Q: A phenylalanine stands out on this target, a winged helix-turn-helix transcriptional regulator from Bifidobacterium, where it meets aromatic rings from an 86-residue minibinder.

The target is: MEHCPESIRLLGDHLTLYIIHVLRHGEVRFSELRRLLGNANPVTLTARLKKLEAGGIIVRKVETIDRQSVSYGLTRLGEEATGILDAYEHFAEAAEHLAEHPEE

The starting binder is: SKLEKGKKINAEIAEKARKLIEKHPGQAEVLYDLVMDQMNAYEDFLREVLSPEEFAAFSAFMDELRAEFAEYVRRAERRRRRRRRQ

A model of the two together, with the target as the first chain:
């Protein structure tokens, strides 16, 4: 499932939910993650990644082939937590519908 | 209705989260934060699309739901601390 700019706008500053949404599709390098999150402030993004790592939701991996890159992926707990994000997917669908039919 | 759908979805979020906390009791704090982020995002969205009267009713429902979930988490943390003492 791809990111949608309208999904980002409707969620506002809910960066944590977006991080988990992106990572459910596979490991992502920090620079790519930042780009997929609309060029999120790198200080803010780093703080959120540290909190999620400390809570056991994500894991930080250092690539041995590319010494300059660090990637992030979901842990087992993080994968199980994606069920909470089911409401996010419904929320995004509802928001897209309302944007097309605002009087409904 | 948007009001009824919003209530149902958020009640489901709380139920899914309780089950996940039971499986991962040491992670209750991070799961609590995730739930609150999700519920707050949904409420922010509905503030823009509901009438003021409908939103007041939704907000009251969410206040109760969040309070019930917070109490659940506090109780779950107490049970974990008691087991660690014993």
């Amino acid at each position: 499932m791809e990111h949608c700019p309208e999904s980002i706008r409707l969620l506002g500053d809910h960066l944590t939910l977006y991080i988990i949404h992106v990572l459910r599709h596979g490991e992502v390098r920090f620079s790519e993650l930042r780009r997929l999150l609309g060029n999120a402030n790198p200080v803010t993004l780093t703080a959120r990644l540290k909190k999620l790592e400390a809570g056991g939701i994500i894991v930080r991996k250092v690539e041995t082939i590319d010494r300059q890159s660090v990637s992030y992926g979901l842990t087992r707990l993080g994968e199980e937590a994606t069920g909470i994000l089911d409401a996010y997917e419904h929320f995004a669908e509802a928001a897209e519908h309302l944007a097309e039919h605002p009087e409904e | 209705s948007k009001l009824e759908k919003g209530k149902k979805i958020n009640a489901e979020i709380a139920e899914k989260a309780r089950k996940l906390i039971e499986k991962h009791p040491g992670q209750a704090e991070v799961l609590y934060d995730l739930v609150m982020d999700q519920m707050n995002a949904y409420e922010d969205f509905l503030r823009e699309v509901l009438s003021p009267e409908e939103f007041a009713a939704f907000s009251a429902f969410m206040d109760e739901l969040r309070a019930e979930f917070a109490e659940y988490v506090r109780r779950a943390e107490r049970r974990r601390r008691r087991r660690r003492r014993q």

How should I read the effect of a swap in the binder?

A: Every structure and every shift in binding here is predicted, and none is measured. Each variant is built on and compared with the current lead, initially the starting binder.

Q: What does L31F+Q38A do?

A: Computed binding goes up, making this the current lead. On binder helix 2, Phe31 keeps leucine's contact with target Leu77 and also reaches Ala81. Ala38 stays against target Leu17 but gives up Tyr88. Fuller hydrophobic packing may help, though neither swap is tested alone.

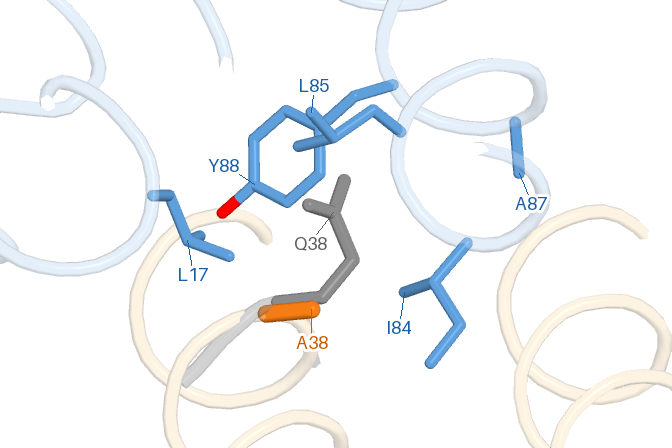
Q38A near Leu17 and Tyr88, with the old side chain gray, the new one orange and target residues blue. Throughout, dashed lines are the polar contacts of just the one model drawn; the text goes by what most predictions agree on, which may be fewer bonds.

Q: And H24L+F45L?

A: It underperforms badly in silico. In the current lead, loop residue His24 hydrogen-bonds to target Glu80, while Phe45 on helix 2 lies against target Leu10, Phe91 and Ala95. The variant cannot be placed reliably, so blaming a lost bond or ring is only an inference.

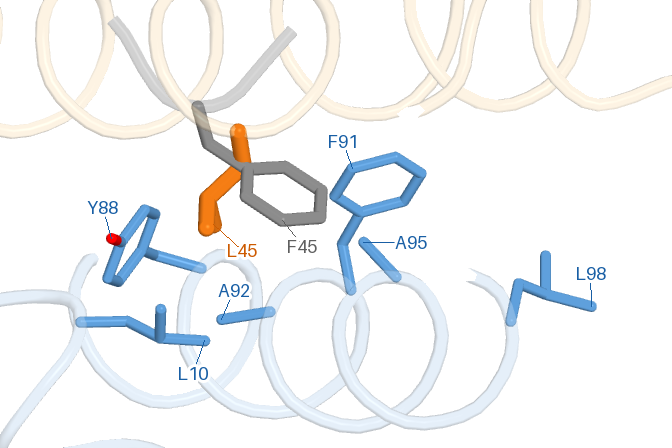
F45L among target Leu10, Phe91 and Ala95.

Q: How about L20K+D33Q?

A: Computed binding goes down, and the binder's placement is uncertain. Leu20 on helix 1 normally rests on target Glu80 and Ile84, and Asp33 pairs with target Lys51. Adding charge beside a hydrophobic patch and neutralizing a salt bridge could both hurt.

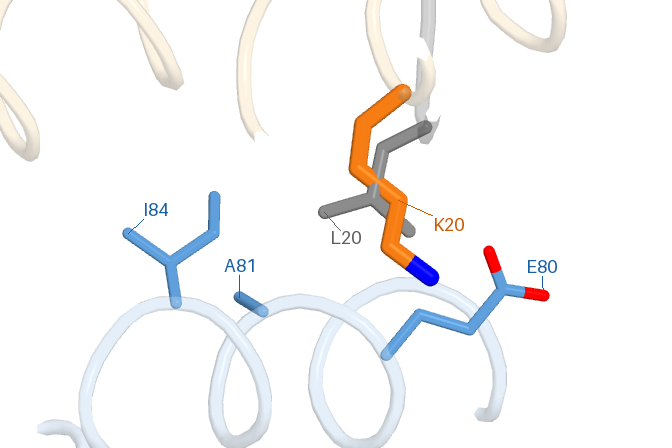
L20K beside target Glu80, Ala81 and Ile84.

Q: What happens with L34I+D37E?

A: This variant outperforms in silico and becomes the current lead. Binder Asp37 only touches target Leu17, whereas the longer Glu37 also meets His14, hydrogen-bonds to Thr16 and forms a salt bridge with Arg48. Its extra carbon plausibly brings the charge within reach. Meanwhile, binder Ile34 trades target Leu17 for Ile57, keeping Ile20 and Ile84.

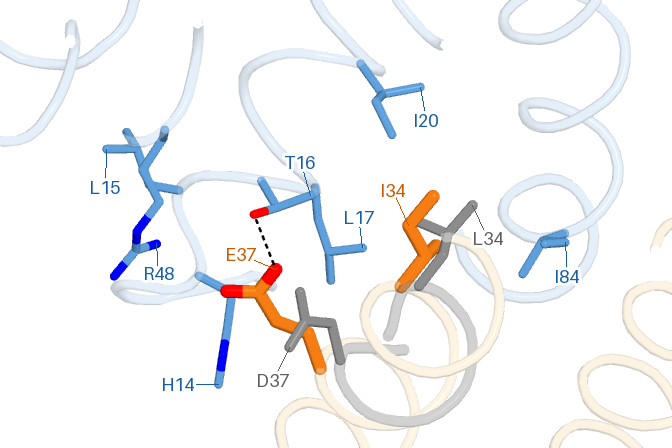
L34I+D37E with target Thr16, Ile20, Arg48 and Ile84.

Q: What about V30E+Y42L?

A: Computed binding drops sharply. On helix 2, Glu30 still meets target Gly55 and Ile57, which offer its charge no partner. Leu42 keeps target Phe91 but loses the packing and backbone hydrogen bond with Tyr88. Either change could be responsible.

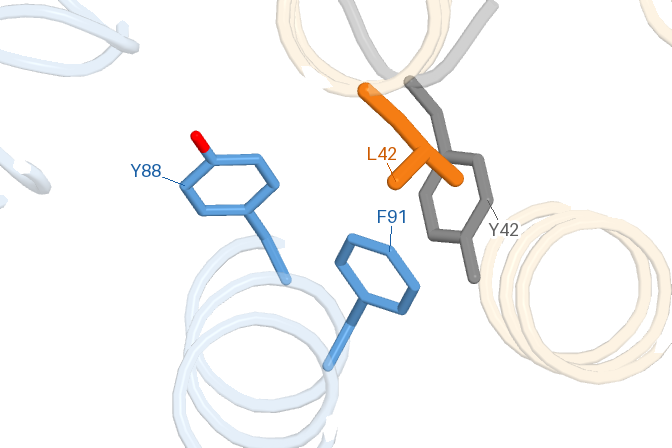
Y42L beside target Tyr88 and Phe91.

Q: How does K16A+V30I fare?

A: It comes out about level in silico, so the current lead stays. Ile30 covers target Gly55 and Ile57 as valine does, suggesting room for either branched hydrophobe. On helix 1, Ala16 only grazes target Ile84, which lysine rests against.

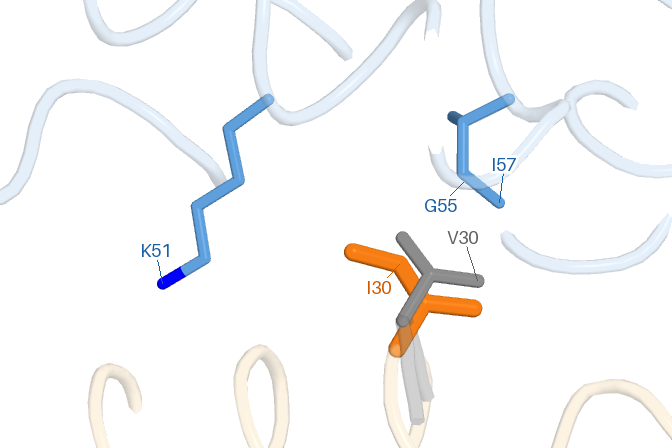
V30I near target Lys51, Gly55 and Ile57.

Q: And A38M+Y42V?

A: The pair underperforms in silico. Met38 reaches target Ile84 and Leu85, but binder Phe31 and Val35 lose Ile84, perhaps displaced by the added bulk. Val42 still touches target Tyr88 and Phe91, without the hydrogen bond.

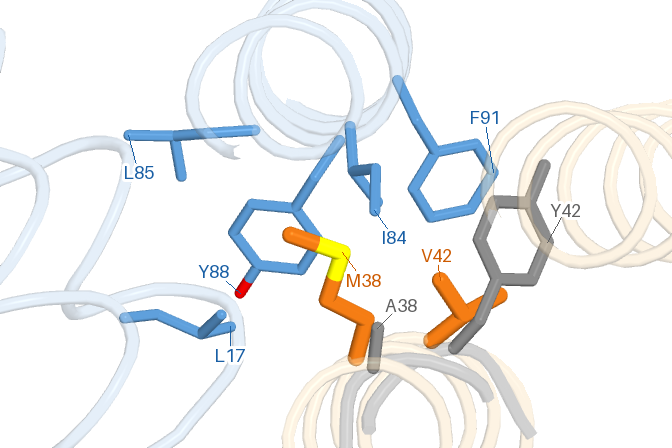
A38M+Y42V among target Ile84, Leu85, Tyr88 and Phe91.

Q: What comes of L20F+E37D?

A: Computed binding falls. Phe20 adds target Leu77 and Ala81, while binder Phe31 loses Leu77, so the rings may compete for space. Asp37 keeps its bonds to target Thr16 and Arg48 but leaves Leu17. Aspartate can therefore reach those polar partners too, and reach alone cannot explain a preference for glutamate.

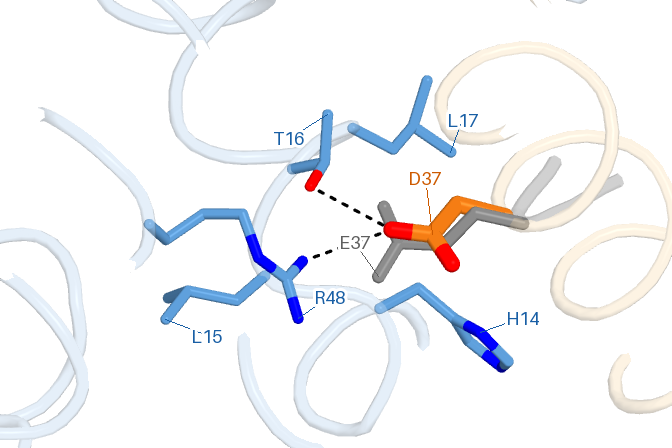
E37D with target Thr16, Leu17 and Arg48.

Q: What does N40L+Y42S give?

A: Computed binding is essentially unchanged, and neither swap is kept. Leu40 settles against target His14, which asparagine only brushes. Ser42 retains target Phe91 and loses Tyr88, so either the binder's tyrosine is dispensable or Leu40 compensates.

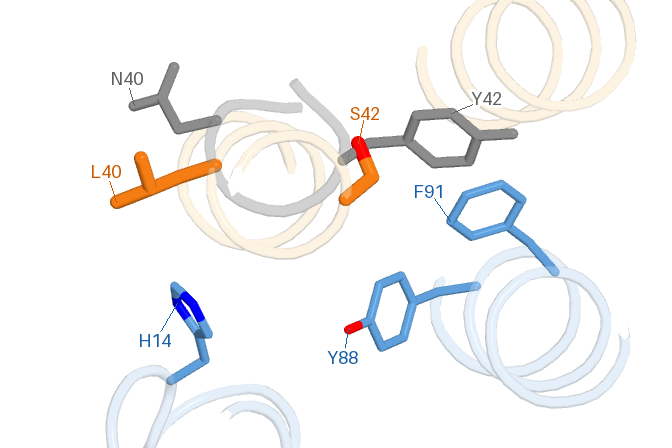
N40L+Y42S near target His14, Tyr88 and Phe91.

Q: How about K23G+E37M?

A: It underperforms by a wide margin in silico, with no dependable model of the complex. Neither new residue can form the old salt bridges, from binder Lys23 to target Glu80 and from binder Glu37 to target Arg48. Glycine may also loosen helix 1.

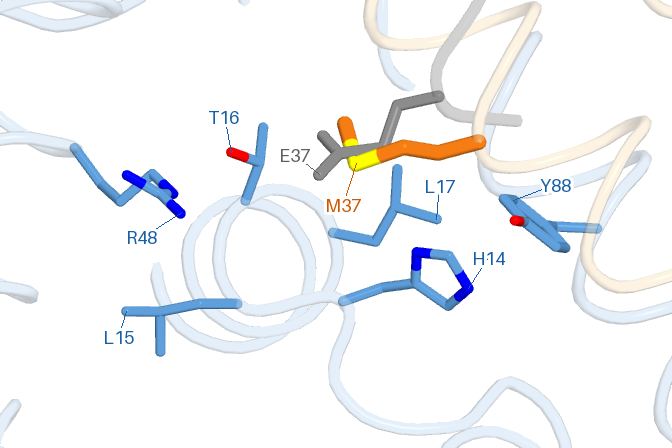
E37M beside target His14, Thr16 and Arg48.

Q: And K2E+E37L+A41M?

A: Computed binding goes down steeply. Leu37 touches target Thr16 and Leu17, but the hydrogen bond and salt bridge are gone, and binder position 2 lets go of target Leu98. Met41 adds target Leu17 and Phe91 to alanine's contacts, apparently too little to compensate.

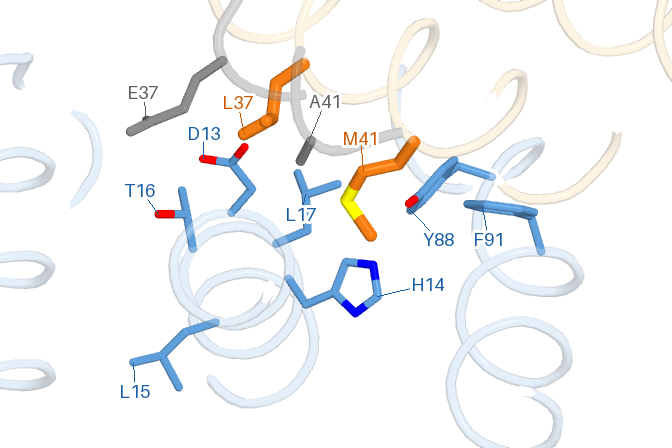
E37L+A41M among target His14, Thr16, Leu17 and Phe91.

Q: What is the result of Y42W+F45W?

A: In silico, it underperforms. Trp42 keeps target Phe91 but loses Tyr88, and Trp45 exchanges target Leu10 for Ala99. Binder Phe31 and Val35 also come off target Ile84, suggesting that the larger rings shift helix 2.

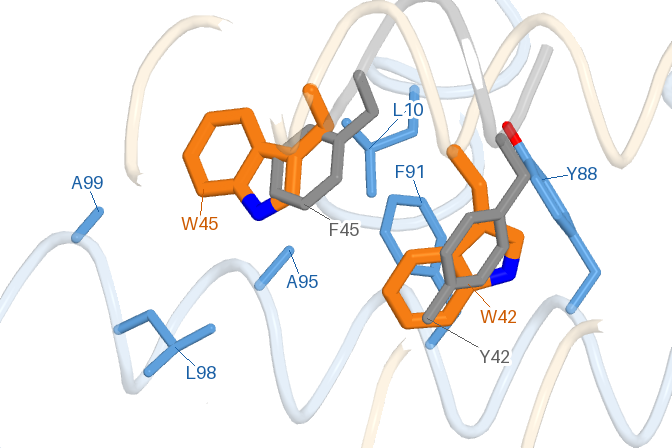
Y42W+F45W with target Leu10, Tyr88, Phe91 and Ala99.

Q: What about E12F+F31W+E37Q?

A: There is a large fall in computed binding, and no trustworthy arrangement emerges. Gln37 lacks the charge that pairs with target Arg48, and Trp31 may crowd phenylalanine's place against target Leu77, Ala81 and Ile84. Binder Glu12 only skims target Ala87 beforehand, so its replacement is hard to judge.

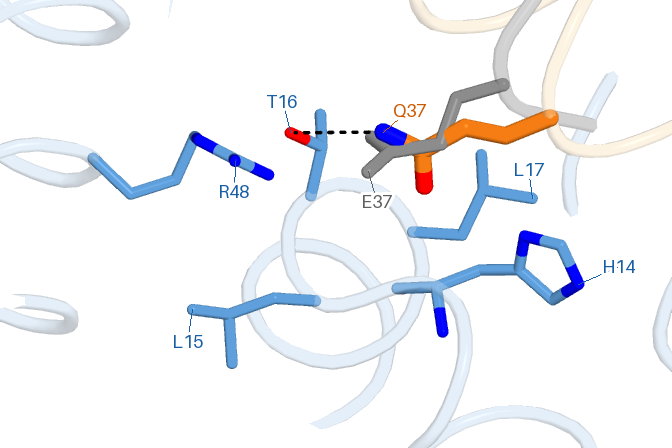
E37Q near target His14, Thr16 and Arg48.

Q: How does I9E+N40G+Y42A compare?

A: Computed binding rises, and this becomes the current lead. On helix 1, Glu9 keeps target Phe91 and replaces isoleucine's contact with Ala87 with a hydrogen bond to His90. Gly40, like asparagine, hardly meets target His14. Ala42 holds target Phe91 but loses Tyr88. The new bond may contribute, but the swaps cannot be separated.

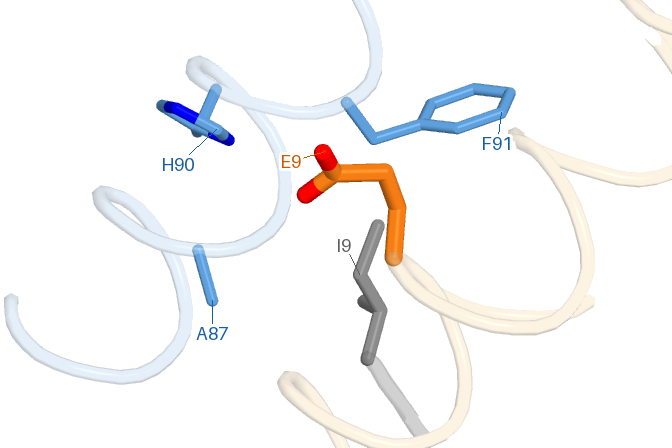
I9E beside target Ala87, His90 and Phe91.

Q: And N10F+K16A?

A: It outperforms in silico and takes over as the current lead. Phe10 lies against target Phe91, which asparagine scarcely reaches, and Ala16 now sits on target Ile84. Binder Ile13 also gains Phe91, and Ala41 gains a backbone hydrogen bond to target His14. Aromatic packing is a plausible cause, since K16A earlier belongs to a neutral pair, though in a different background.

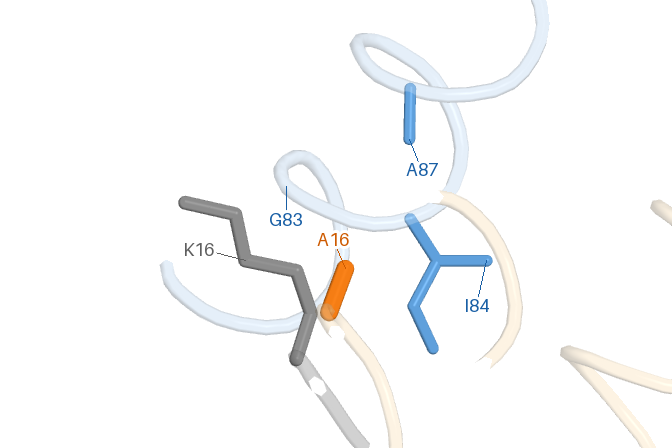
K16A near target Gly83, Ile84 and Ala87.

Q: What does A42L+F58V do?

A: Computed binding goes down a long way. Leu42 touches target Tyr88 and Phe91 just as alanine does. Val58 on helix 3 loses a marginal contact with Phe91, and binder Ile13 leaves that ring too. These small differences do not explain so large a drop.

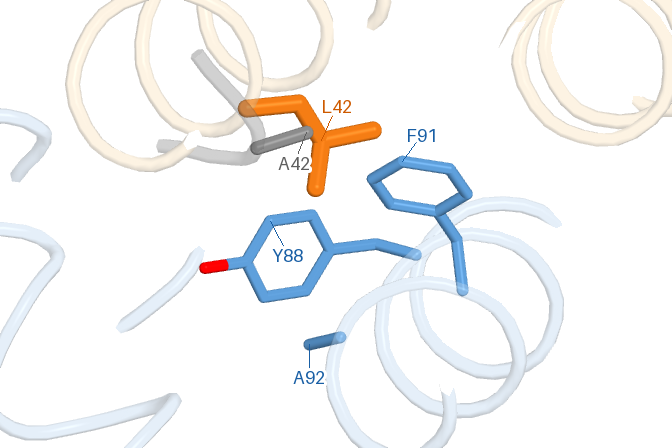
A42L with target Tyr88, Phe91 and Ala92.

Q: How about I13V+L20I+E37F?

A: This variant underperforms in silico. Phe37 leans on target Thr16 and Arg48, but cannot reproduce glutamate's salt bridge or its hydrogen bonds, which in the current lead include the target backbone from Leu15 to Leu17. Val13 also loses target Phe91, and binder Ile20 loses target Glu80.

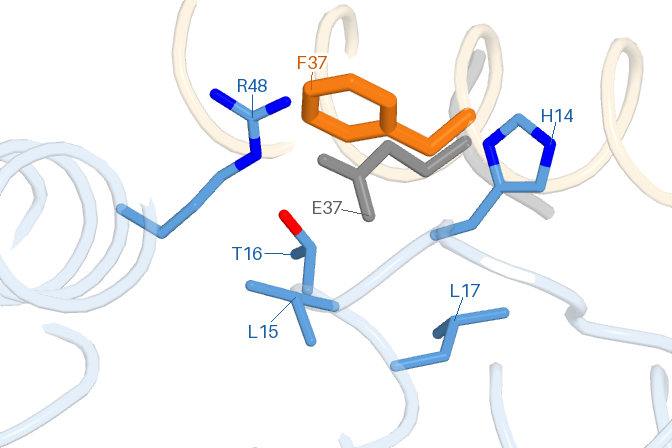
E37F beside target Leu15, Thr16, Leu17 and Arg48.

Q: What happens with L20W+E37W?

A: It underperforms heavily in silico, leaving the binder without a clear position. Trp20 may be too large for leucine's spot on target Glu80 and Ile84, and Trp37 seems poorly suited to a site offering backbone amides and a positive charge.

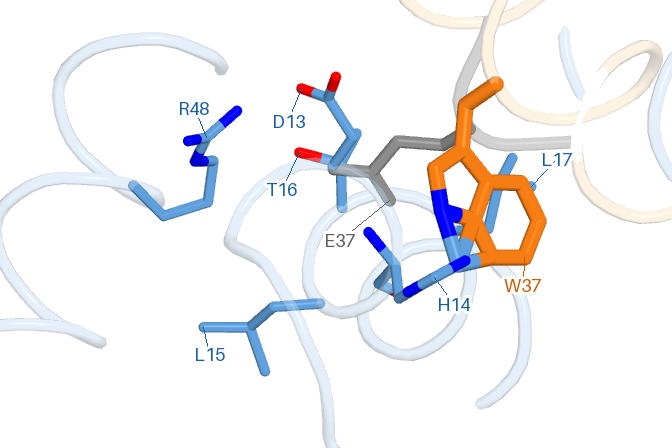
E37W among target His14, Thr16, Leu17 and Arg48.

Q: And E9I+A16K+V30T?

A: Computed binding declines. Ile9 touches target His90 as well as Phe91 and Ala94, while Lys16 meets target Gly83 instead of Ile84. Thr30 keeps target Gly55 and Ile57 but brings a hydroxyl to a largely nonpolar patch. That mismatch or the lost Ile84 contact could matter.

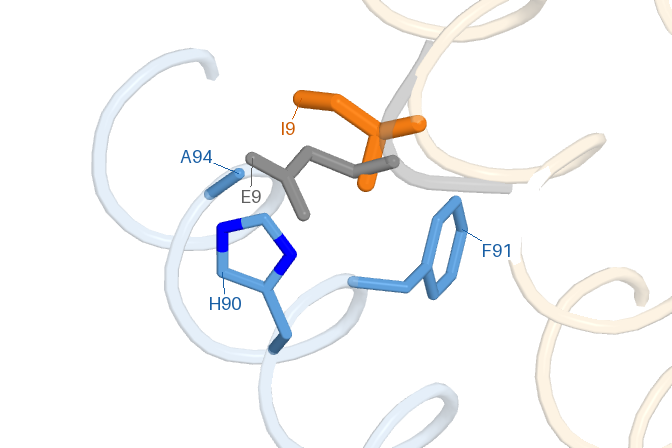
E9I near target His90, Phe91 and Ala94.

Q: Which design comes out best overall?

A: The current lead, carrying I9E+N10F+K16A+L31F+L34I+D37E+Q38A+N40G+Y42A. It far outperforms the starting binder in silico, and its interface is predicted with confidence.

Its sequence is: SKLEKGKKEFAEIAEAARKLIEKHPGQAEVFYDIVMEAMGAAEDFLREVLSPEEFAAFSAFMDELRAEFAEYVRRAERRRRRRRRQ

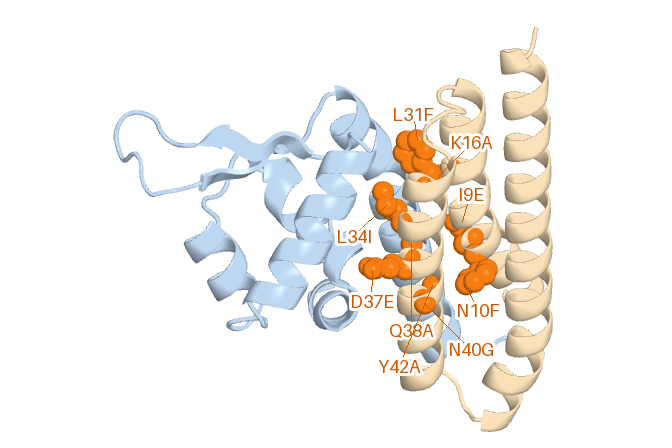
The whole final complex, with the target pale blue, the binder pale orange and side chains that differ from the start as orange spheres.

Q: So what does this target want from a binder?

A: The predictions favor a hydrophobic face across helices 1 and 2, with well-placed polar anchors. Binder Glu37 engages target Thr16, Arg48 and the backbone from Leu15 to Leu17. Every variant replacing it underperforms in silico, though always alongside other swaps. Binder Lys23 and His24 supply a charge and a hydrogen bond to target Glu80, and binder Asp33 pairs with target Lys51.

For packing, they favor medium aliphatic side chains at binder positions 20, 30 and 34, plus Phe31, over target Ile57, Leu77 and Ile84. Binder Phe10 and Ile13 cover target Phe91, and binder Phe45 spans target Leu10 and Ala95. Alanine suits binder positions 16, 38, 41 and 42.

They disfavor variants with tryptophan in this face, lysine at binder position 20, polar residues at 30, leucine or valine at 42, or an uncharged side chain at 37.